Client: What surface of the target does the binder cover?

Consultant: A patch of helices, strands and loops, mixing nonpolar and charged side chains, on phosphoribosylformylglycinamidine synthase subunit PurS from Candidatus Bathyarchaeota archaeon.

Client: Here is the target: MIYIVRVGYKNENFDPLGRILKSDILDLGFSNLENIRSMPTYWIESETLNIDIEKICKELLIDEIIQDYWINEEKNEWCKGFNWIVEVNFKPGVTDPVADSVKKGIETIGVFNVKNVKTGMTYLLKGNLSEDDVKIICNKCLANPIIHNYKIIKIMKY

And the starting 66-residue minibinder: DLYREVYEESSPELRAALDRAVSRYGLGGLPSEVLLEVLALRLETGDEKAFEEFKRATERVRRRRQ

Here is the predicted structure of the unmutated complex.
């Protein structure tokens, strides 16, 4: 089973990385970008059902004072109000050193039966952007195409 | 590296708090400006005494760089 954990700040207006990326994207000429949110993302593959994923999140992945997390939520509060989801991770064969540290940390807190860990970022984009716009933004600002893959998901409006 | 300069001006107690925060939040690859801003938020919310020391250290380092 794969758990997808996304992390965000409790204050949704606080995202220093998102602020820098917004400036970079606007400088490329995408003046119709209204907002961007950055979310550290963890893919955790379990060998068994019912590993203590909540313990992993609370004791290892987040600081509960300033951050929240979402587990396996596909169409929910974390992406509300945005138009695009971009997931960025490492290409096959590229070392993910954060993943190695996370896997060791999981074992240290006493959780076992984790088969694999991958890490990356989820970016949420708000604005009247085409898919081609988002591809350019990904290639120039959100990912390094030499070492990363990305997946673009359009959020359908009601 | 702005974060390293701030770290080097910090007390041993503040350095320990910064090390725990950076390790826990997965912040090691972030630009120094982002890292400093996240750490300021964490300390302001959770440890006001450390926050005031951190803020003063950051101001001293920025002034020297001008």
């Amino acid at each position: 089973m794969i758990y997808i954990v996304r992390v965000g700040y409790k204050n949704e207006n606080f995202d220093p990385l998102g602020r820098i990326l917004k400036s970079d994207i606007l400088d490329l000429g995408f003046s119709n970008l209204e907002n961007i949110r950055s979310m550290p993302t963890y893919w955790i593959e379990s060998e068994t059902l019912n590993i203590d994923i909540e313990k992993i999140c609370k004791e290892l992945l987040i600081d509960e004072i300033i951050q929240d997390y979402w587990i396996n939520e596909e169409k929910n509060e974390w992406c509300k109000g945005f138009n695009w989801i971009v997931e960025v991770n490492f290409k096959p064969g590229v070392t993910d050193p954060v993943a190695d540290s996370v896997k060791k940390g999981i074992e240290t807190i006493g959780v076992f039966n984790v088969k694999n860990v991958k890490t990356g970022m989820t970016y949420l984009l708000k604005g009247n952007l085409s898919e081609d716009d988002v591809k350019i933004i990904c290639n120039k600002c959100l990912a390094n195409p030499i070492i990363h893959n990305y997946k673009i998901i359009k959020i359908m409006k009601y | 590296d702005l974060y390293r300069e701030v770290y080097e001006e910090s007390s041993p107690e503040l350095r320990a708090a910064l090390d725990r925060a950076v390790s826990r939040y997965g912040l090691g690859g972030l630009p120094s400006e982002v890292l400093l801003e996240v750490l300021a938020l964490r300390l302001e919310t959770g440890d006001e005494k450390a926050f005031e020391e951190f803020k003063r250290a950051t101001e001293r380092v920025r002034r020297r760089r001008q």

How do they fit together?

Consultant: The model cannot place the starting binder with confidence. Every structure here is computed, and so is every verdict on binding; nothing is measured.

Client: What happens with Tyr25Arg and Glu37Asn in the binder?

Consultant: That mutant is less likely to bind, by the model. Position 25 lies in a loop and 37 in the third helix, but neither design has a reliable pose to explain the drop. The start stays.

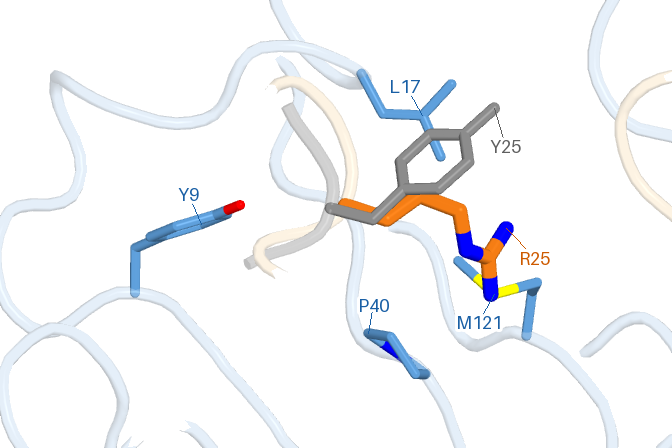
Tyr25Arg, with the old binder laid onto the new pose: old side chain gray, new one orange, and target Tyr9, Leu17 and Pro40 blue. Dashes in these pictures mark polar contacts in a single prediction; the discussion ignores those that don't recur across predictions.

Client: And Tyr25Asn alone?

Consultant: Predicted binding becomes more likely. The binder now has a defined pose, with its small, polar Asn25 touching and hydrogen-bonding to target Asp63. This is the best design so far.

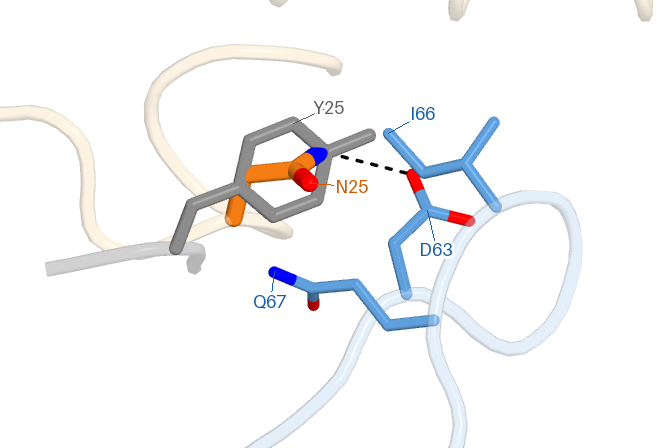
Tyr25Asn beside target Asp63, Ile66 and Gln67.

Client: What about adding Val38Ala and Arg42Phe?

Consultant: The model rates this mutant less likely to bind. In the third helix, Val38 normally rests on target Tyr9 and Phe14, while Arg42 touches target Ile66 and forms a salt bridge with Asp63. With both replaced the pose is uncertain, and neither change can be singled out.

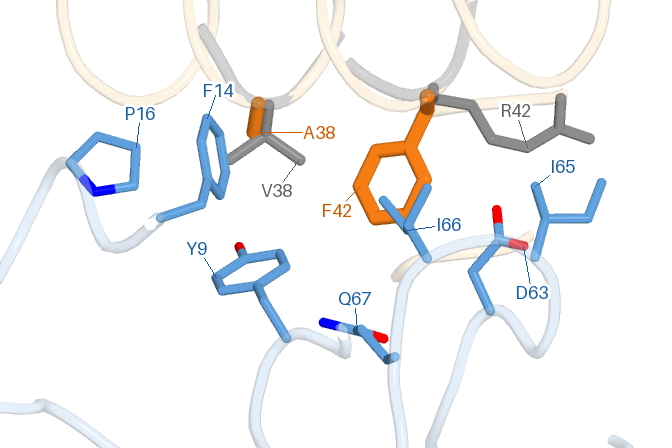
Val38Ala and Arg42Phe laid onto the earlier pose, near target Tyr9, Phe14 and Asp63.

Client: And Val38Ala by itself?

Consultant: It is far less likely to bind, by the model, and has no dependable pose. Alanine is probably too short to reach target Tyr9 and Phe14. The contacts don't explain why it fares worse without Arg42Phe.

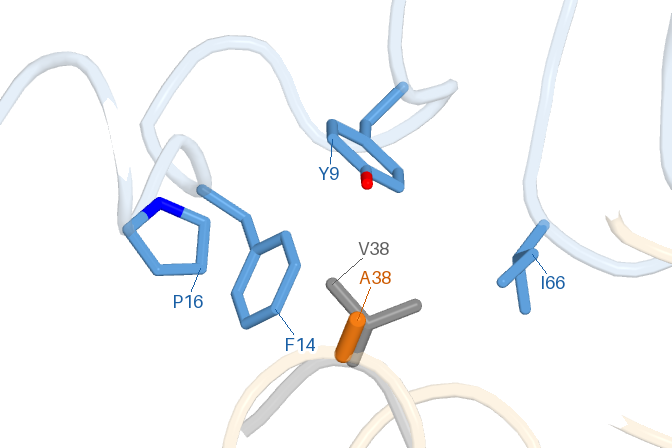
Val38Ala on the earlier pose, near target Tyr9 and Phe14.

Client: How does Arg42His do?

Consultant: The predicted chance of binding falls sharply, and no clear pose remains. Histidine is shorter and mostly uncharged, so it presumably cannot replace arginine's salt bridge to target Asp63.

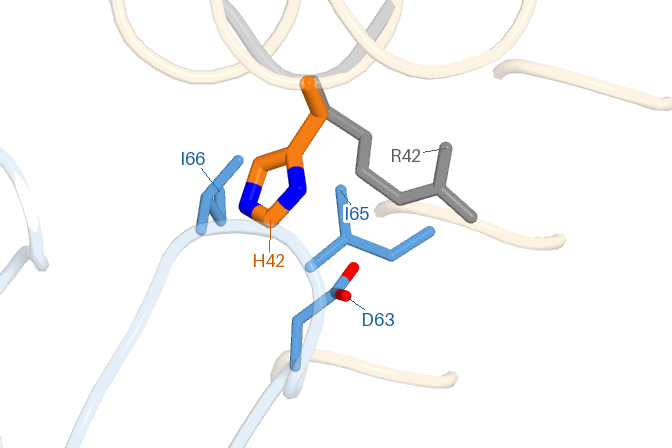
Arg42His on the earlier pose, near target Asp63, Ile65 and Ile66.

Client: What do Leu30Met and Thr45Ala do?

Consultant: They make binding much more likely, by the model. In the binder's loop, Leu30 has no consistent partner, whereas flexible Met30 reaches the nonpolar target Leu17. In the third helix, Thr45 rests on target Ile65, while Ala45 only grazes Ile65 and Ile66. Binder Val38 also gains contact with target Pro16. Better nonpolar packing may explain the gain, though the credit cannot be divided. Both changes carry forward.

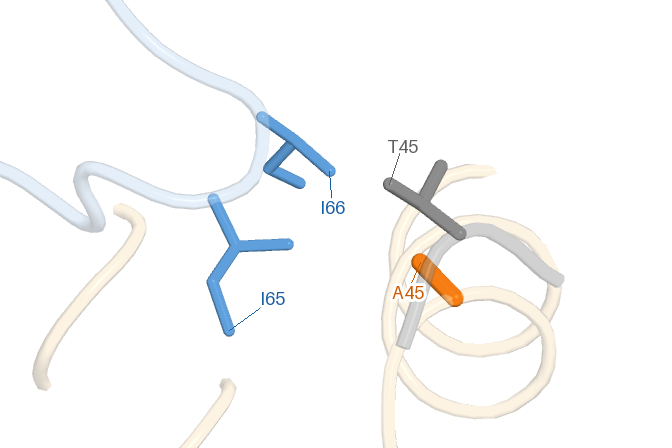
Thr45Ala beside target Ile65 and Ile66.

Client: And Asn25Tyr with Arg42Ile?

Consultant: By the model, that is far less likely to bind than the best design so far. There, binder Asn25 hydrogen-bonds to target Asp63 and Gln67, and binder Arg42 pairs with Asp63 while lying against Ile65 and Ile66. The mutant cannot be placed reliably, plausibly because both partners of Asp63 are replaced.

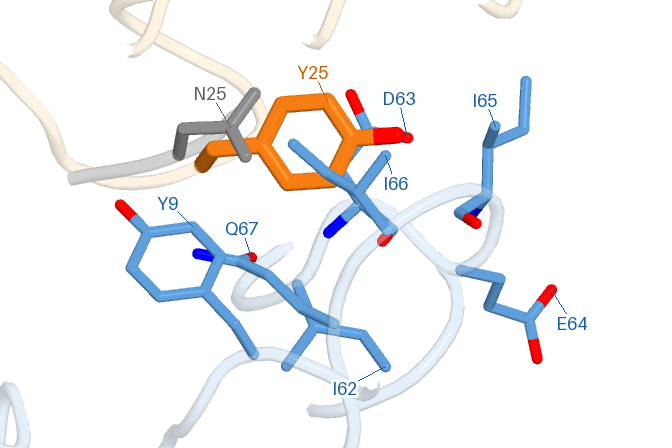
Asn25Tyr on the earlier pose, near target Asp63, Ile66 and Gln67.

Client: What about Asn25Pro with Gly28Phe?

Consultant: This mutant is more likely to bind, by the model. Pro25 gives up asparagine's hydrogen bonds and nestles against target Tyr42, Leu61 and Val102. Phe28 covers target Pro97 and Val98, where glycine has no lasting contact.

Binder Gly26 gains a backbone hydrogen bond to target Tyr42, and binder Glu37 meets target Phe14. Binder Arg24 shifts from target Lys58 and Asp63 to Ile62, while binder Val38 leaves target Pro16. The loop seems to profit from trading polar contacts for nonpolar ones, though neither change is tested alone. Both are kept.

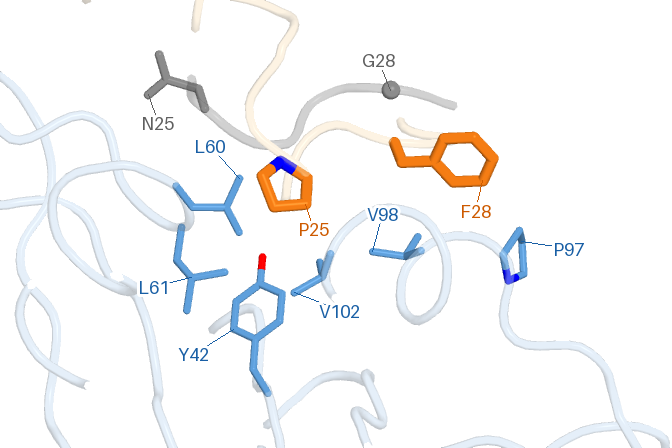
Asn25Pro and Gly28Phe, with the old binder laid onto the new pose, near target Tyr42, Leu61, Pro97 and Val98.

Client: How about Glu37Ile and Val38Ile?

Consultant: Modelled binding becomes far less likely. Glu37 ordinarily lies across target Phe14 and Pro16 and forms a salt bridge with Arg19, while Val38 sits against target Tyr9 and Phe14. The mutant has no trustworthy pose, which could reflect lost charge pairing, crowding or both.

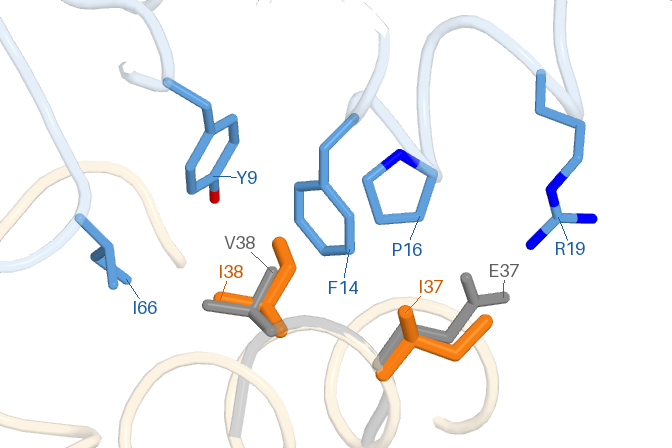
Glu37Ile and Val38Ile on the earlier pose, near target Phe14, Pro16 and Arg19.

Client: And Arg24Trp with Leu41Tyr?

Consultant: The model finds it less likely to bind. In the loop, Arg24 hydrogen-bonds to the target backbone at Glu59 and Ile62; Trp24 still touches Ile62 but bonds to the Leu61 backbone and to Gln67. In the third helix, Tyr41 keeps leucine's contacts with target Phe14 and Ile66 but loses Tyr9. Binder Val38 regains target Pro16, yet one or both rings may fit less well.

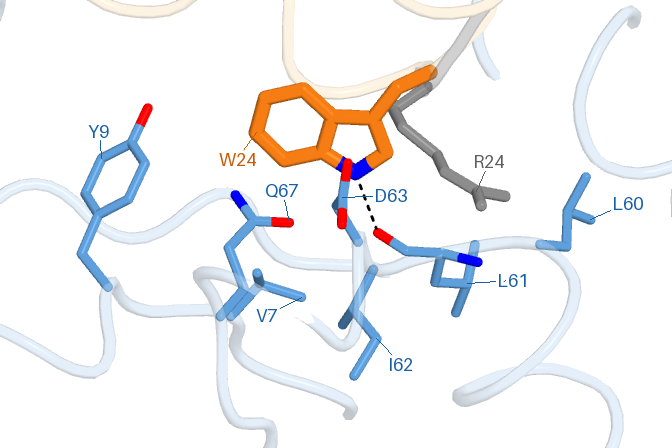
Arg24Trp beside target Leu61, Ile62 and Gln67.

Client: What does Leu27Phe do?

Consultant: It leaves the design much less likely to bind, by the model. Leu27 only brushes target Tyr9, and Phe27 finds no regular partner. But binder Pro25 slips from target Tyr42 and Leu61 to Leu60, binder Gly26 loses its bond to Tyr42, and binder Arg24 picks up target Asp63. The ring seems to disturb the loop, so a residue with little direct contact can still matter.

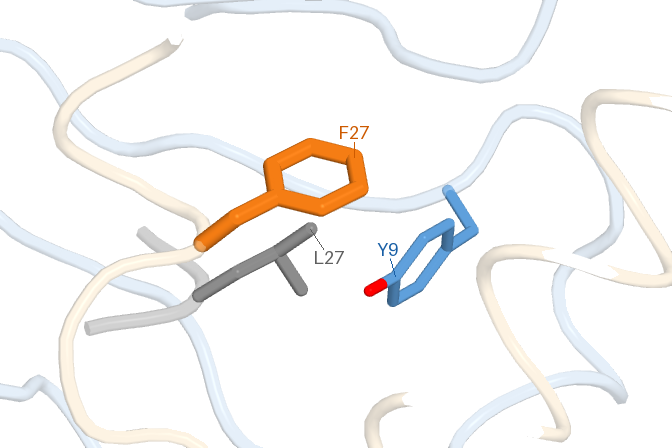
Leu27Phe beside target Tyr9.

Client: And Pro25Trp with Leu27Met?

Consultant: Binding is predicted to be far less likely, with no settled pose. Bulky tryptophan may not fit proline's place against target Tyr42, Leu61 and Val102, and it restrains the backbone less. Met27, replacing a light contact with target Tyr9, may contribute too.

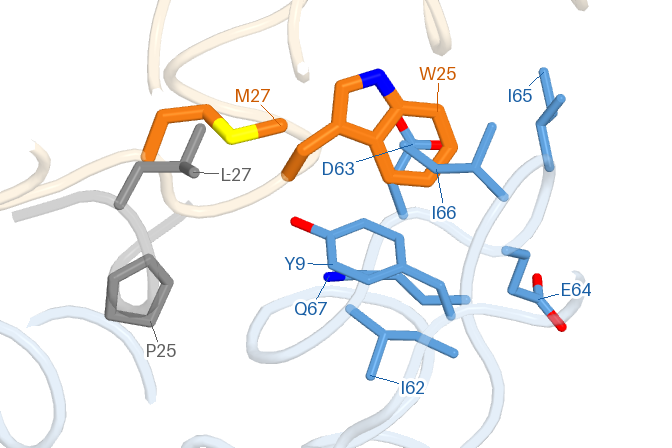
Pro25Trp and Leu27Met on the earlier pose, near target Tyr9, Ile62 and Asp63.

Client: What about Ala21Ile?

Consultant: That mutant is more likely to bind, by the model, and becomes the best design so far. Neither side chain at this second-helix position holds a contact with the target, so the interface doesn't explain it. Isoleucine might improve packing within the binder.

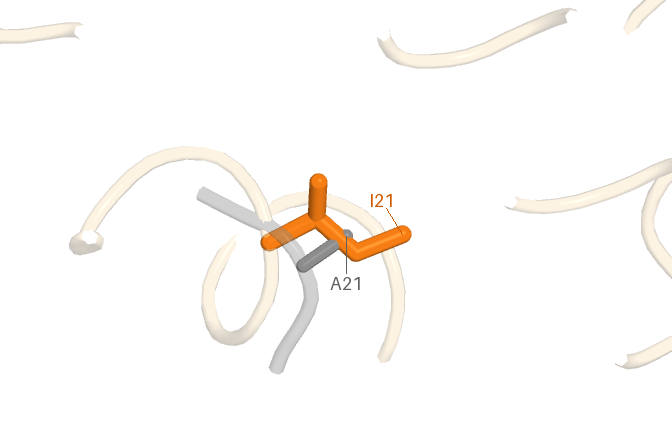
Ala21Ile, with no target residue close enough to draw.

Client: How do Glu37Asp and Arg42Tyr fare?

Consultant: The modelled likelihood of binding drops steeply, and the pose becomes unclear. Aspartate keeps the charge but may fall short of target Arg19, and neutral tyrosine cannot form a salt bridge with target Asp63. Either could be responsible.

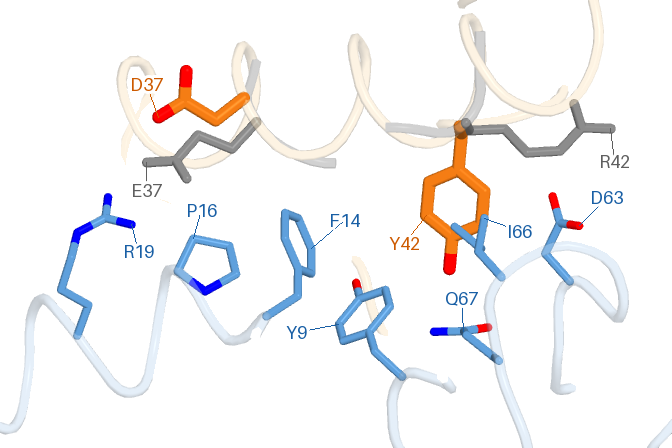
Glu37Asp and Arg42Tyr on the earlier pose, near target Arg19 and Asp63.

Client: And Arg42Met?

Consultant: Much less likely to bind, says the model, which cannot place it securely. Methionine could mimic arginine's nonpolar stem against target Ile65 and Ile66, so the result suggests that the charge facing Asp63 matters.

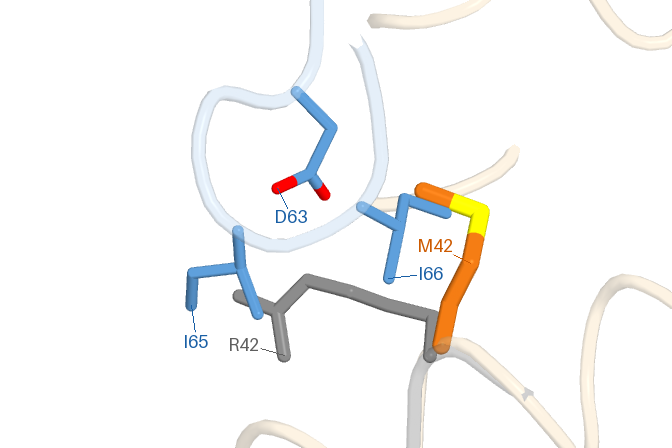
Arg42Met on the earlier pose, near target Asp63, Ile65 and Ile66.

Client: What about Leu41Ala with Arg42Tyr?

Consultant: This pair also makes predicted binding far less likely, leaving no firm pose. Alanine removes most of the side chain that meets target Phe14 and Ile66, and tyrosine removes the charge facing Asp63. Their effects cannot be separated.

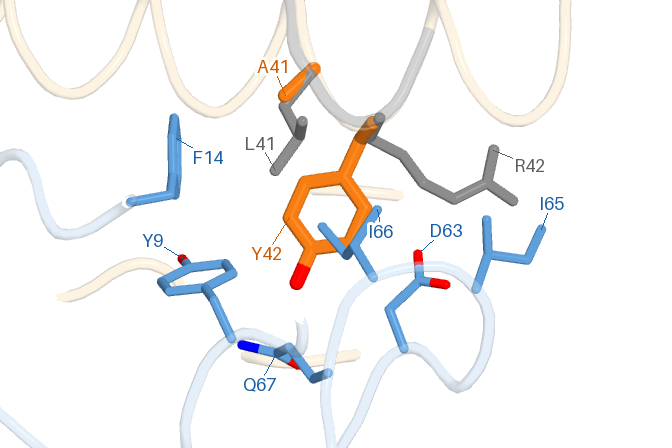
Leu41Ala and Arg42Tyr on the earlier pose, near target Phe14, Asp63 and Ile66.

Client: Which design ranks highest overall?

Consultant: The one carrying Ala21Ile, Tyr25Pro, Gly28Phe, Leu30Met and Thr45Ala: DLYREVYEESSPELRAALDRIVSRPGLFGMPSEVLLEVLALRLEAGDEKAFEEFKRATERVRRRRQ

By the model, it is far more likely to bind than the start, and its interface is confidently predicted.

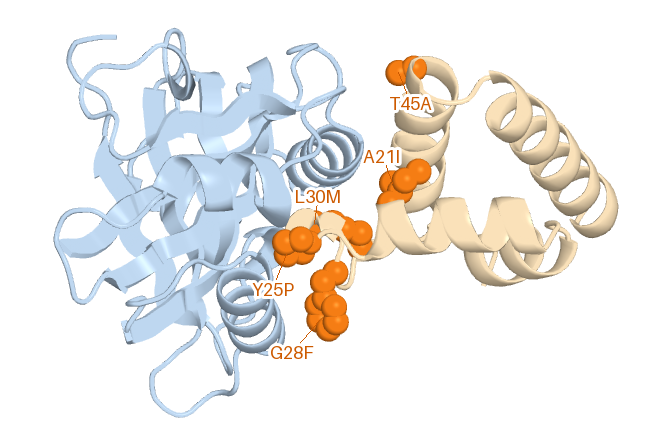
The final complex, with the target pale blue, the binder pale orange and side chains that differ from the start as orange spheres.

Client: So what does this target want from a binder?

Consultant: The predictions favor a helix with a nonpolar face and matched charges. Binder Val34, Val38 and Leu41 together cover target Phe14, Pro16, Leu17 and Ile66, while Glu37 pairs with target Arg19 and Arg42 with target Asp63.

In the binder's loop, they favor compact Pro25 against target Tyr42, Leu61 and Val102, aromatic Phe28 on target Pro97 and Val98, and flexible Met30 on target Leu17, with hydrogen bonds from Arg24 and the Gly26 backbone. They also favor isoleucine at binder position 21, away from direct contact.

They disfavor shrinking binder Val38, putting phenylalanine at 27, or exchanging Arg42 for a neutral side chain. Replacing Arg24, Glu37 or Leu41 also looks unfavorable, though that rests only on paired changes.